# Mutating a nanobody against a Limnobacter Hpt domain

A methionine, with its long, flexible, greasy side chain, sits among leucines and a valine on a helical face of the target, an Hpt domain-containing protein from Limnobacter. The binder is a 118-residue nanobody. All structures and binding outcomes here are computational estimates, and none has been measured.

Target sequence: MLYDPTEALTRIDNDLELLKMLIGVYLNERETYAHRLTKAYSAADWVELGNAAHNVKGASATIGLEMVREIAETLEKTCRTAPNVPSDKDIQSFQFLYEKLMDRLKQCESAMNQWLSGH

Starting nanobody: EVQLQASGGGLVQPGGSLRLSCAASGIDFSANVMSWYRQAPGKQREVVATIAQQGGVVYQDSVEGRFTISRDMAKNTVYLQMNSLKPEDTAVYFCNALEFGGGFGKYWGQGTQVTVSS

Computed backbone of the complex, before any changes:
């Protein structure tokens, strides 16, 4: 999956140095994002899982990391629209999206580093 | 609307220190990326330090170890502590906010002059 920050770069007036700095921040904080998601999921705290996903969505949007942003948005919405006592089907959806998001968080480092090496 | 006011510039000797402040209003720091930029005479404006929505920081190589960006959420203020100042740090310094919370916004404060000279 490719990383293409063209639209994000346009939003910041093509300030390439700022984008590179923001990518650096993201890479440095990626383990923190993952830890918050895992903690919420392991505790079956679906409200907090939605909040953690919202946070990842925002951070990913900042640098145009669509491969992560879109899954984070879906997980956020899924958690926020579920009833207070989720069904087994709801919980299966949380698990699927959580695991997909964690996998995308793992994959994004190489995609961003590849982009950095060519810019 | 968003307003940013930078202050704390001045004239210092090489090796000296200054602390810049950027007071912000109309900003939710949890939804904003805050940065310090500088512009030396005849040069393009360049980012020197950035603090992201969750507090992660990153610096331009030339200032890392000497400059520290921080924020005070209660005072809605971003700081740049500048130590071991060099003549090449002479510039007008600007604070910047990138807002991502409801729609994209980009906001600049007025600059503050930093001059490092013997």
């Amino acid at each position: 999956m490719l990383y293409d920050p063209t639209e994000a770069l346009t939003r910041i007036d093509n300030d390439l140095e700022l984008l590179k700095m923001l990518i650096g921040v993201y890479l440095n904080e990626r383990e923190t994002y993952a830890h918050r998601l895992t903690k919420a999921y392991s505790a079956a705290d679906w409200v907090e899982l939605g909040n953690a996903a919202h946070n990842v969505k925002g951070a990913s949007a900042t640098i145009g990391l669509e491969m992560v942003r879109e899954i984070a948005e879906t997980l956020e919405k899924t958690c926020r629209t579920a009833p207070n006592v989720p069904s087994d089907k709801d919980i299966q959806s949380f698990q699927f999206l959580y695991e997909k998001l964690m996998d995308r968080l793992k994959q994004c480092e190489s995609a961003m580093n590849q982009w950095l090496s060519g810019h | 609307e968003v307003q940013l006011q930078a202050s704390g510039g001045g004239l210092v000797q090489p090796g000296g220190s200054l602390r810049l402040s950027c007071a912000a209003s109309g900003i939710d720091f949890s939804a904003n990326v805050m940065s310090w930029y500088r512009q030396a005479p005849g040069k393009q404006r360049e980012v020197v330090a950035t603090i992201a929505q969750q507090g992660g920081v990153v610096y331009q190589d030339s200032v890392e170890g000497r400059f520290t960006i921080s924020r005070d959420m209660a005072k809605n203020t971003v700081y740049l502590q500048m130590n071991s100042l060099k003549p090449e740090d002479t510039a007008v310094y600007f604070c910047n906010a990138l807002e991502f919370g409801g729609g994209f916004g980009k906001y600049w404060g007025q600059g503050t002059q930093v001059t490092v000279s013997s």

Positions are counted sequentially along each chain, without antibody numbering. Each variant is made from and compared with the parent sequence, meaning the best design so far.

## 1. Positions 50, 104 and 106

This variant changes T to F at position 50 in CDR2, and F to E at position 104 and K to Y at position 106 in CDR3. T50 grazes target L18, M21 and L22, F104 rests against target R11, and K106 forms a salt bridge with target D13.

It is predicted to bind far worse, with no reliable placement on the target. Losing the charge pair could contribute, but the mutations cannot be judged separately.

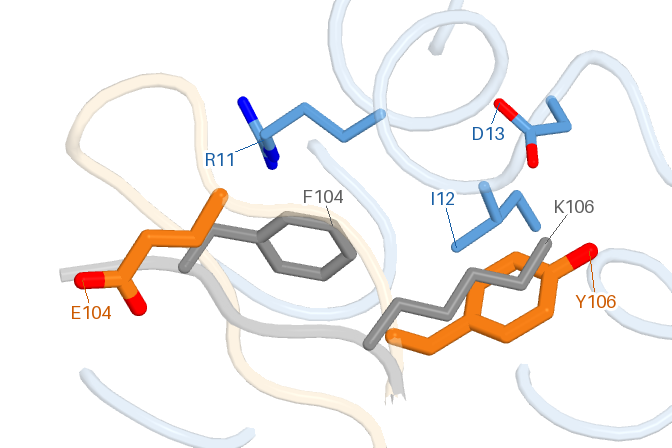
K to Y at position 106 and F to E at position 104, with old side chains gray, new ones orange, and target R11, I12 and D13 blue. These views use one predicted model apiece and draw its polar contacts as dashes; the text goes by what most predictions agree on, which may be fewer bonds.

## 2. Positions 54 and 104

Here Q becomes H at position 54 in CDR2, and F becomes Y at position 104. Q54 lies against target Y33 and N55, hydrogen bonding to the latter, while F104 contacts target R11.

The pair is predicted to bind worse. H54 lies against target E29 and A59 instead, and Y104 keeps R11 while adding a hydrogen bond to its backbone. The lost N55 bond may matter, though neither mutation is isolated.

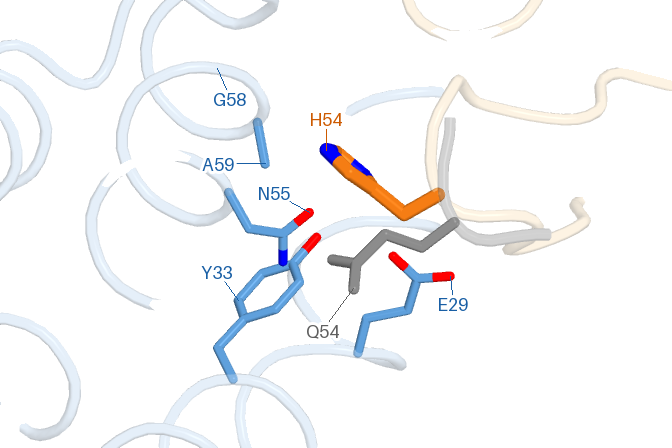
Q to H at position 54, near target E29, Y33, N55 and A59.

## 3. Positions 50, 53 and 98

The mutations are T to F at position 50, Q to H at position 53 in CDR2, and L to F at position 98 in CDR3. T50 skims the target's methionine patch, Q53 hydrogen bonds to target T62, and L98 sits against target I12.

Predicted binding is far worse, and the complex is uncertain. Adding several rings may crowd the interface.

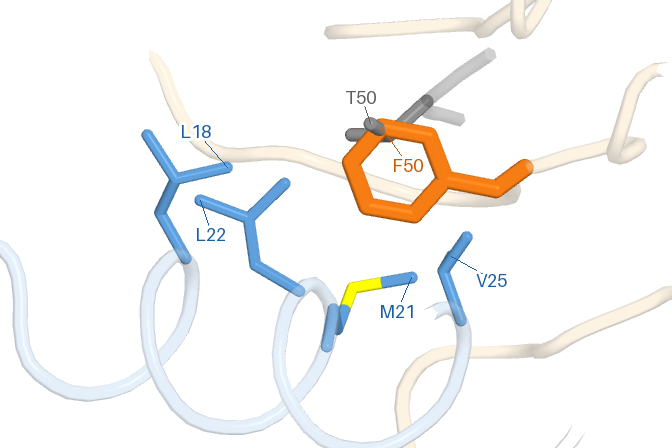
T to F at position 50, facing target L18, M21, L22 and V25.

## 4. Position 56

G becomes Y at position 56 in CDR2, where the glycine backbone hydrogen bonds to target E29.

This variant is predicted to bind worse and has no trustworthy docked structure. A side chain may obstruct the close backbone approach that glycine allows.

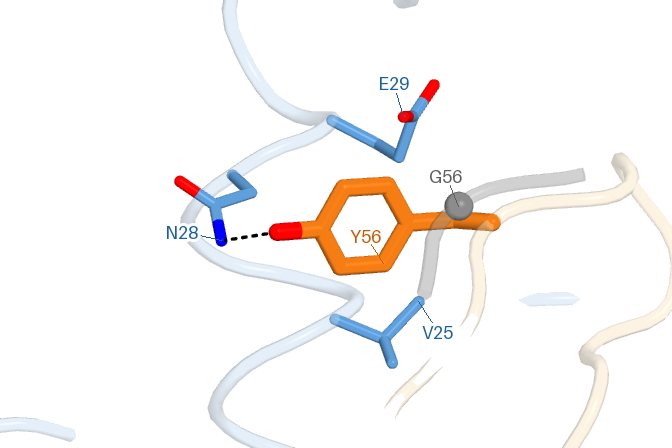
G to Y at position 56, near target V25, N28 and E29.

## 5. Position 50

The only mutation is T to E at position 50, which lightly touches target L18, M21 and L22.

The nanobody is predicted to bind far worse, without a dependable pose. Burying a carboxylate against nonpolar side chains probably costs water contacts that the target cannot replace. Even a lightly touching position can be sensitive.

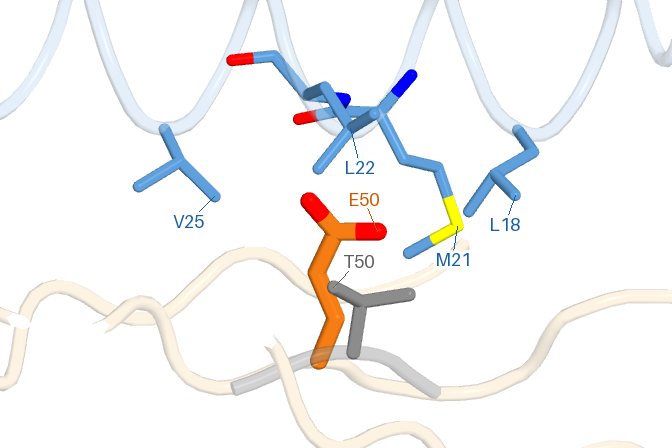
T to E at position 50, opposite target L18, M21, L22 and V25.

## 6. Positions 50, 54 and 59

This variant combines T to S at position 50, Q to E at position 54 and Y to L at position 59, all in CDR2. T50 and Y59 both brush target M21, and Q54 contacts target Y33 and N55.

It is predicted to bind far worse, and its placement is unresolved. E54 might be repelled by nearby target E29, and serine lacks threonine's methyl group, but either explanation is speculative.

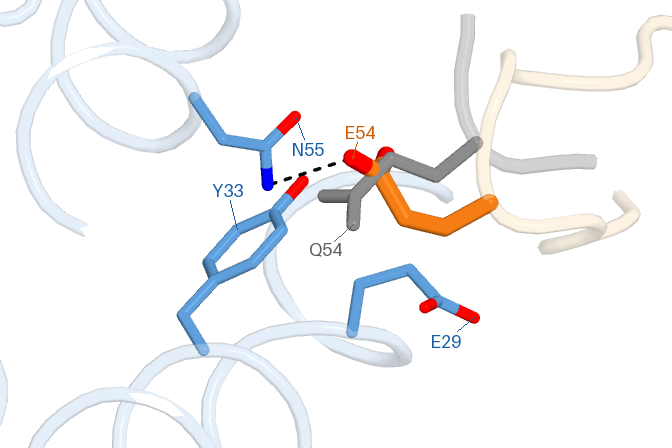
Q to E at position 54, near target E29, Y33 and N55.

## 7. Positions 50, 53 and 100

Now T becomes A at position 50, Q becomes L at position 53, and F becomes H at position 100 in CDR3. T50 faces target M21, while Q53 hydrogen bonds to target T62 and F100 leans on it.

The prediction is far worse binding, with no credible pose. Leucine cannot make glutamine's side-chain hydrogen bond and histidine is more polar than phenylalanine, so both T62 contacts may suffer. Position 50 could also be responsible.

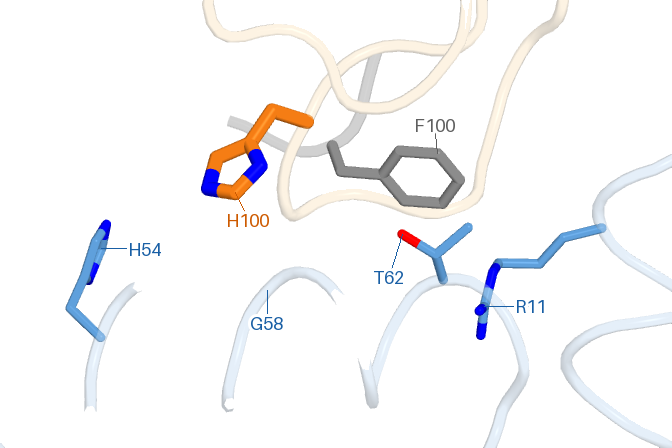
F to H at position 100, overlaid on the parent's pose, with target R11, H54, G58 and T62.

## 8. Position 98

L becomes P at position 98, replacing the side chain that meets target I12.

This mutation is predicted to make binding far worse, leaving the complex poorly defined. Proline has less reach and no backbone NH, so it may both lose the contact and distort the base of CDR3.

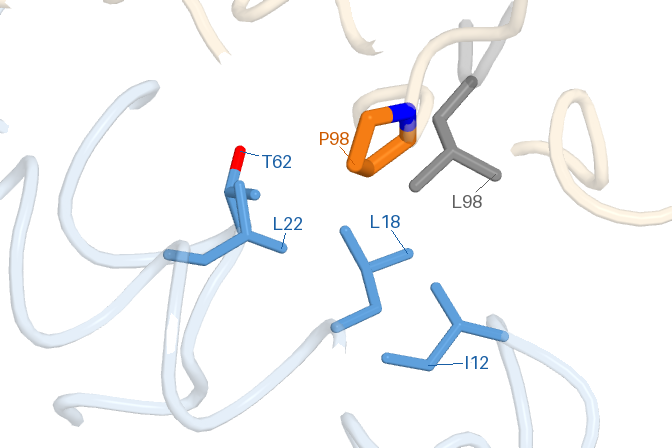
L to P at position 98, near target I12, L18, L22 and T62.

## 9. Positions 33, 50 and 98

The mutations are V to Y at position 33 in CDR1, T to K at position 50 and L to F at position 98. V33 contacts target L22, T50 grazes that leucine and its neighbors, and L98 meets target I12.

Binding is predicted to be far worse, and no convincing pose emerges. Lysine plausibly suits the nonpolar patch as poorly as glutamate, although the added rings confound that reading.

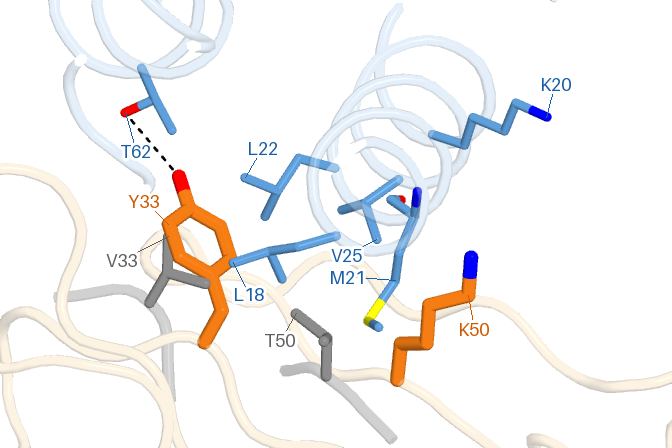
T to K at position 50 and V to Y at position 33, facing target L18, M21, L22 and V25.

## 10. Position 106

K becomes R at position 106, where the lysine pairs with target D13.

The variant is predicted to bind better and becomes the parent sequence. R106 forms salt bridges with target D13 and D15, lies against I12 and hydrogen bonds to the I12 backbone. Arginine's broad guanidinium group probably suits this acidic spot because it reaches several acceptors at once.

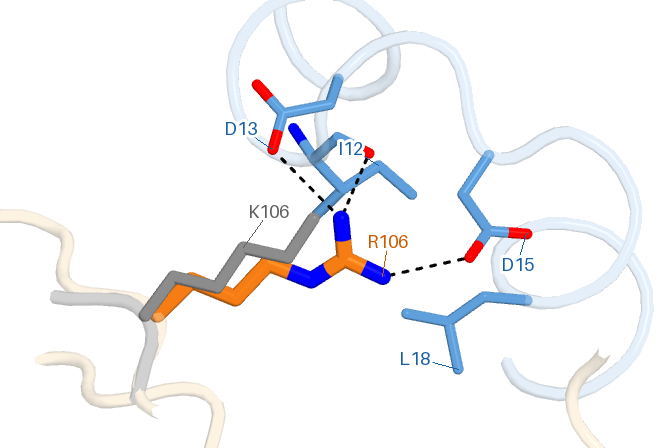
K to R at position 106, with target I12, D13, D15 and L18.

## 11. Position 56

G becomes A at position 56, adding a methyl group where the backbone hydrogen bonds to target E29.

It is predicted to bind worse. A56 touches E29 but loses the hydrogen bond. Together with the tyrosine result, this suggests a need for glycine's small size or backbone freedom.

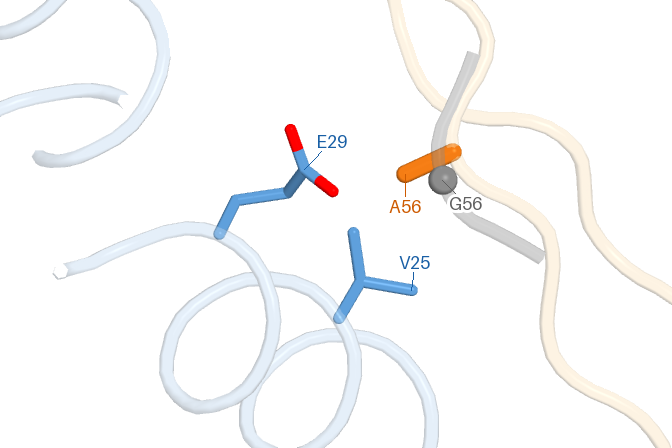
G to A at position 56, beside target V25 and E29.

## 12. Position 54

Q becomes S at position 54, shortening the side chain that reaches target Y33 and N55.

This one is predicted to bind better and is carried forward. S54 gives up those contacts and hydrogen bonds to target E29, while binder G56 loses its bond to that glutamate. The N55 bond is therefore dispensable, and a short hydroxyl seems a better match for E29 than the histidine tried earlier.

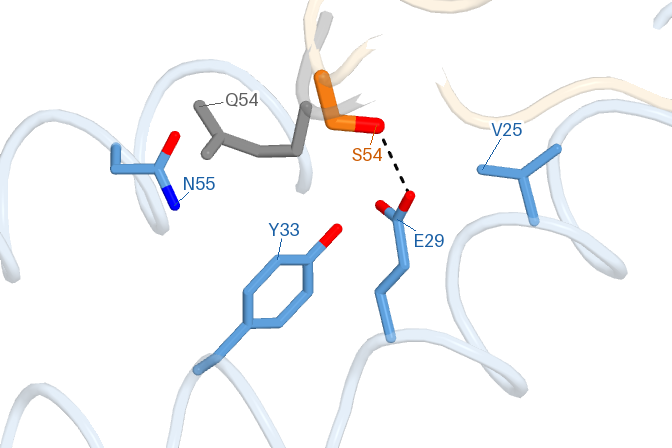
Q to S at position 54, with target V25, E29, Y33 and N55.

## 13. Positions 59, 98 and 100

This variant changes Y to N at position 59, L to F at position 98 and F to M at position 100. Y59 grazes target M21, L98 contacts target I12, and F100 contacts target T62.

It is predicted to bind about the same, so the parent sequence stays. N59 remains marginal, F98 adds target R11, and M100 adds target A61. Extra contacts bring no net gain here. F98 is tolerated in this setting, so it need not explain the losses in variants 3 and 9.

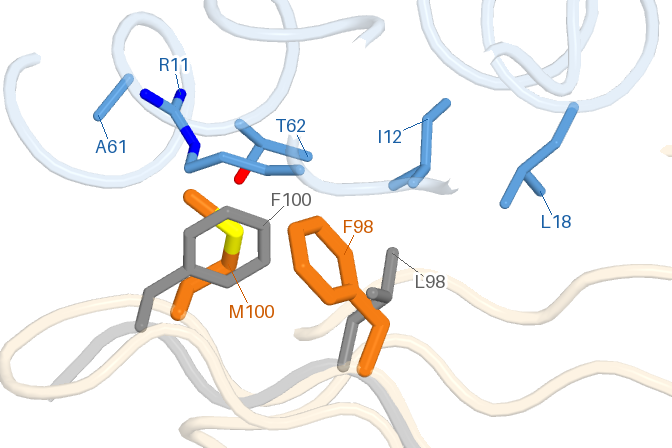
L to F at position 98 and F to M at position 100, with target R11, I12, A61 and T62.

## 14. Positions 58 and 102

V becomes G at position 58 in CDR2, and G becomes N at position 102 in CDR3. V58 rests on target M21 and V25, while G102 has no consistent target contact.

The pair is predicted to bind better, and both mutations join the parent sequence. G58 only skims M21 and V25, N102 has no lasting contact either, and binder T50 now sits firmly against M21. Removing the valine may let CDR2 settle closer, but an indirect effect of N102 remains possible.

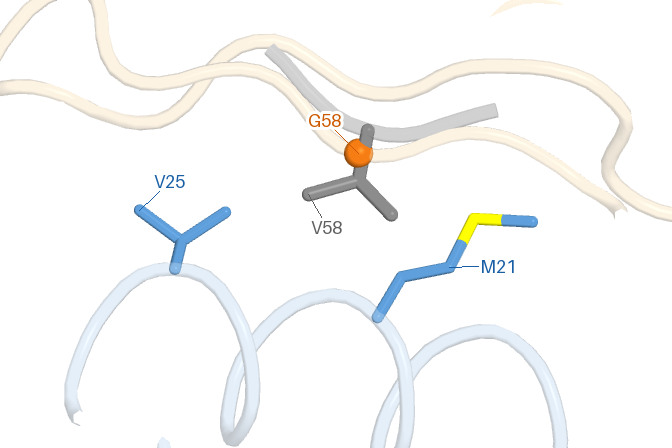
V to G at position 58, opposite target M21 and V25.

## 15. Positions 50, 53 and 100

The mutations are T to Y at position 50, Q to N at position 53 and F to I at position 100. T50 now presses on target L18 and M21, while Q53 and F100 meet target T62.

This variant is predicted to bind far worse and cannot be placed reliably. Tyrosine may not fit, and asparagine may fall short of T62. Since smaller replacements at 50 also appear in much poorer variants, bulk alone is unlikely to explain that position.

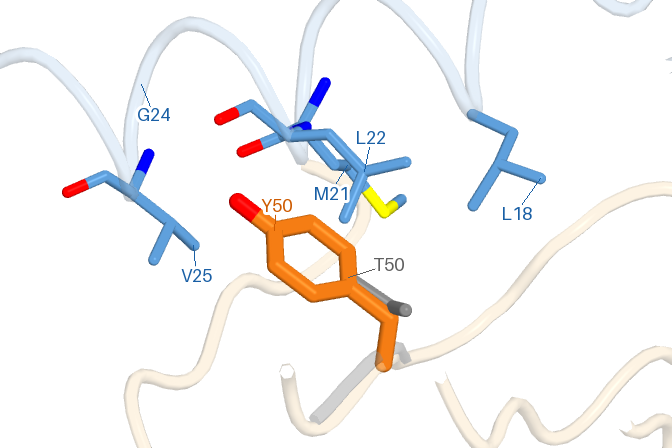
T to Y at position 50, overlaid on the parent's pose, with target L18, M21, L22 and V25.

## 16. Position 104

F becomes Y at position 104, adding a hydroxyl to the ring against target R11.

Predicted binding is essentially unchanged, and the mutation is not kept. Y104 retains the R11 contact without the backbone hydrogen bond seen in variant 2. Either ring seems adequate, which points to H54 as the likelier problem in that variant.

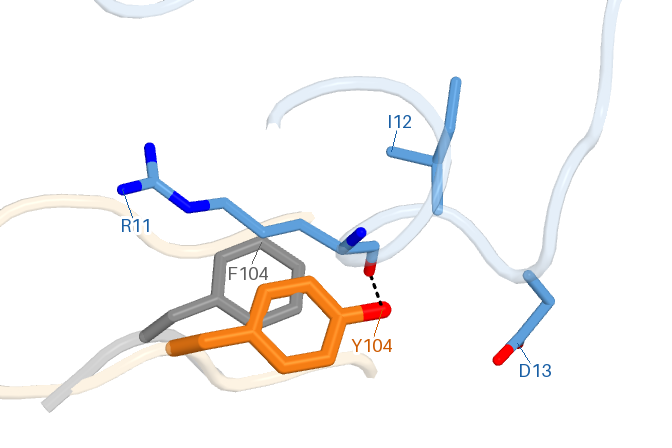
F to Y at position 104, near target R11, I12 and D13.

## 17. Positions 52, 100 and 104

This variant changes A to V at position 52 in CDR2, F to V at position 100 and F to Y at position 104. A52 lightly touches target L22 and V25, F100 contacts target T62, and F104 contacts target R11.

It is predicted to bind better, and all three mutations are kept. V52 fits against target V25, V100 meets A61 and T62, and Y104 stays on R11. Binder V33, Y37 and T50 lose packing against target L22, D15 and L18, respectively. Since Y104 alone makes little difference, the valines probably supply the gain through a closer fit, though their shares are unknown.

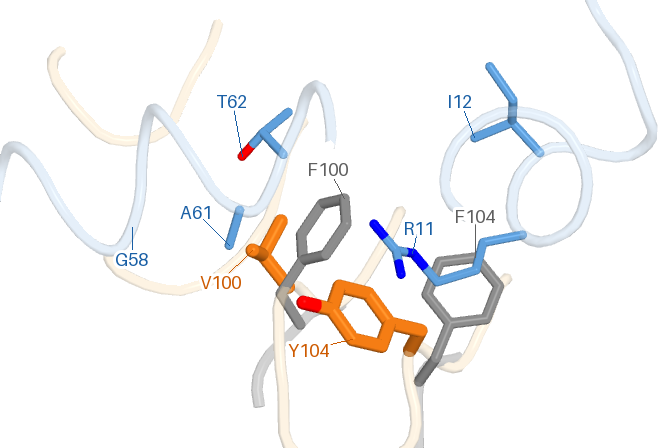
F to V at position 100 and F to Y at position 104, with target R11, I12, A61 and T62.

## What the target wants

Variant 17 is the best design overall. It has a confidently modelled interface and is predicted to bind far better than the starting nanobody.

Final sequence: EVQLQASGGGLVQPGGSLRLSCAASGIDFSANVMSWYRQAPGKQREVVATIVQSGGVGYQDSVEGRFTISRDMAKNTVYLQMNSLKPEDTAVYFCNALEVGNGYGRYWGQGTQVTVSS

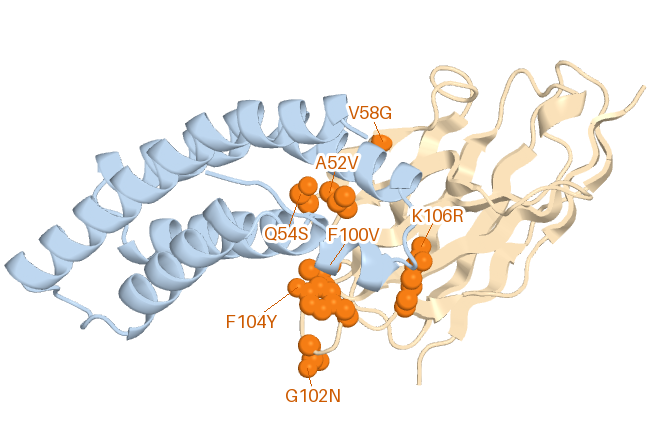
The final complex, with the target pale blue, the binder pale orange and side chains that differ from the start shown as orange spheres.

The predictions favor compact, uncharged side chains over the target's nonpolar patch. Binder T50 meets target M21 and V52 meets V25, while framework V47, never varied, covers E17, L18 and M21. G58 and N102 are favored as a pair.

Around that patch, the models favor well-placed polar groups. R106 pairs with target D13 and bonds to the I12 backbone, although its D15 salt bridge is absent from the final model. Framework Y37 hydrogen bonds to target D15, Q53 to T62, and both S54 and the G56 backbone, its bond now restored, to E29. CDR3 adds nonpolar contacts: leucine at 98 against target I12, valine at 100 against A61 and T62, and an aromatic ring at 104 against R11.

The predictions argue against a side chain at 56, proline at 98 and probably histidine at 54. Above all, they favor keeping T50. Every variant that replaces it is predicted to bind far worse, though only glutamate is tested alone.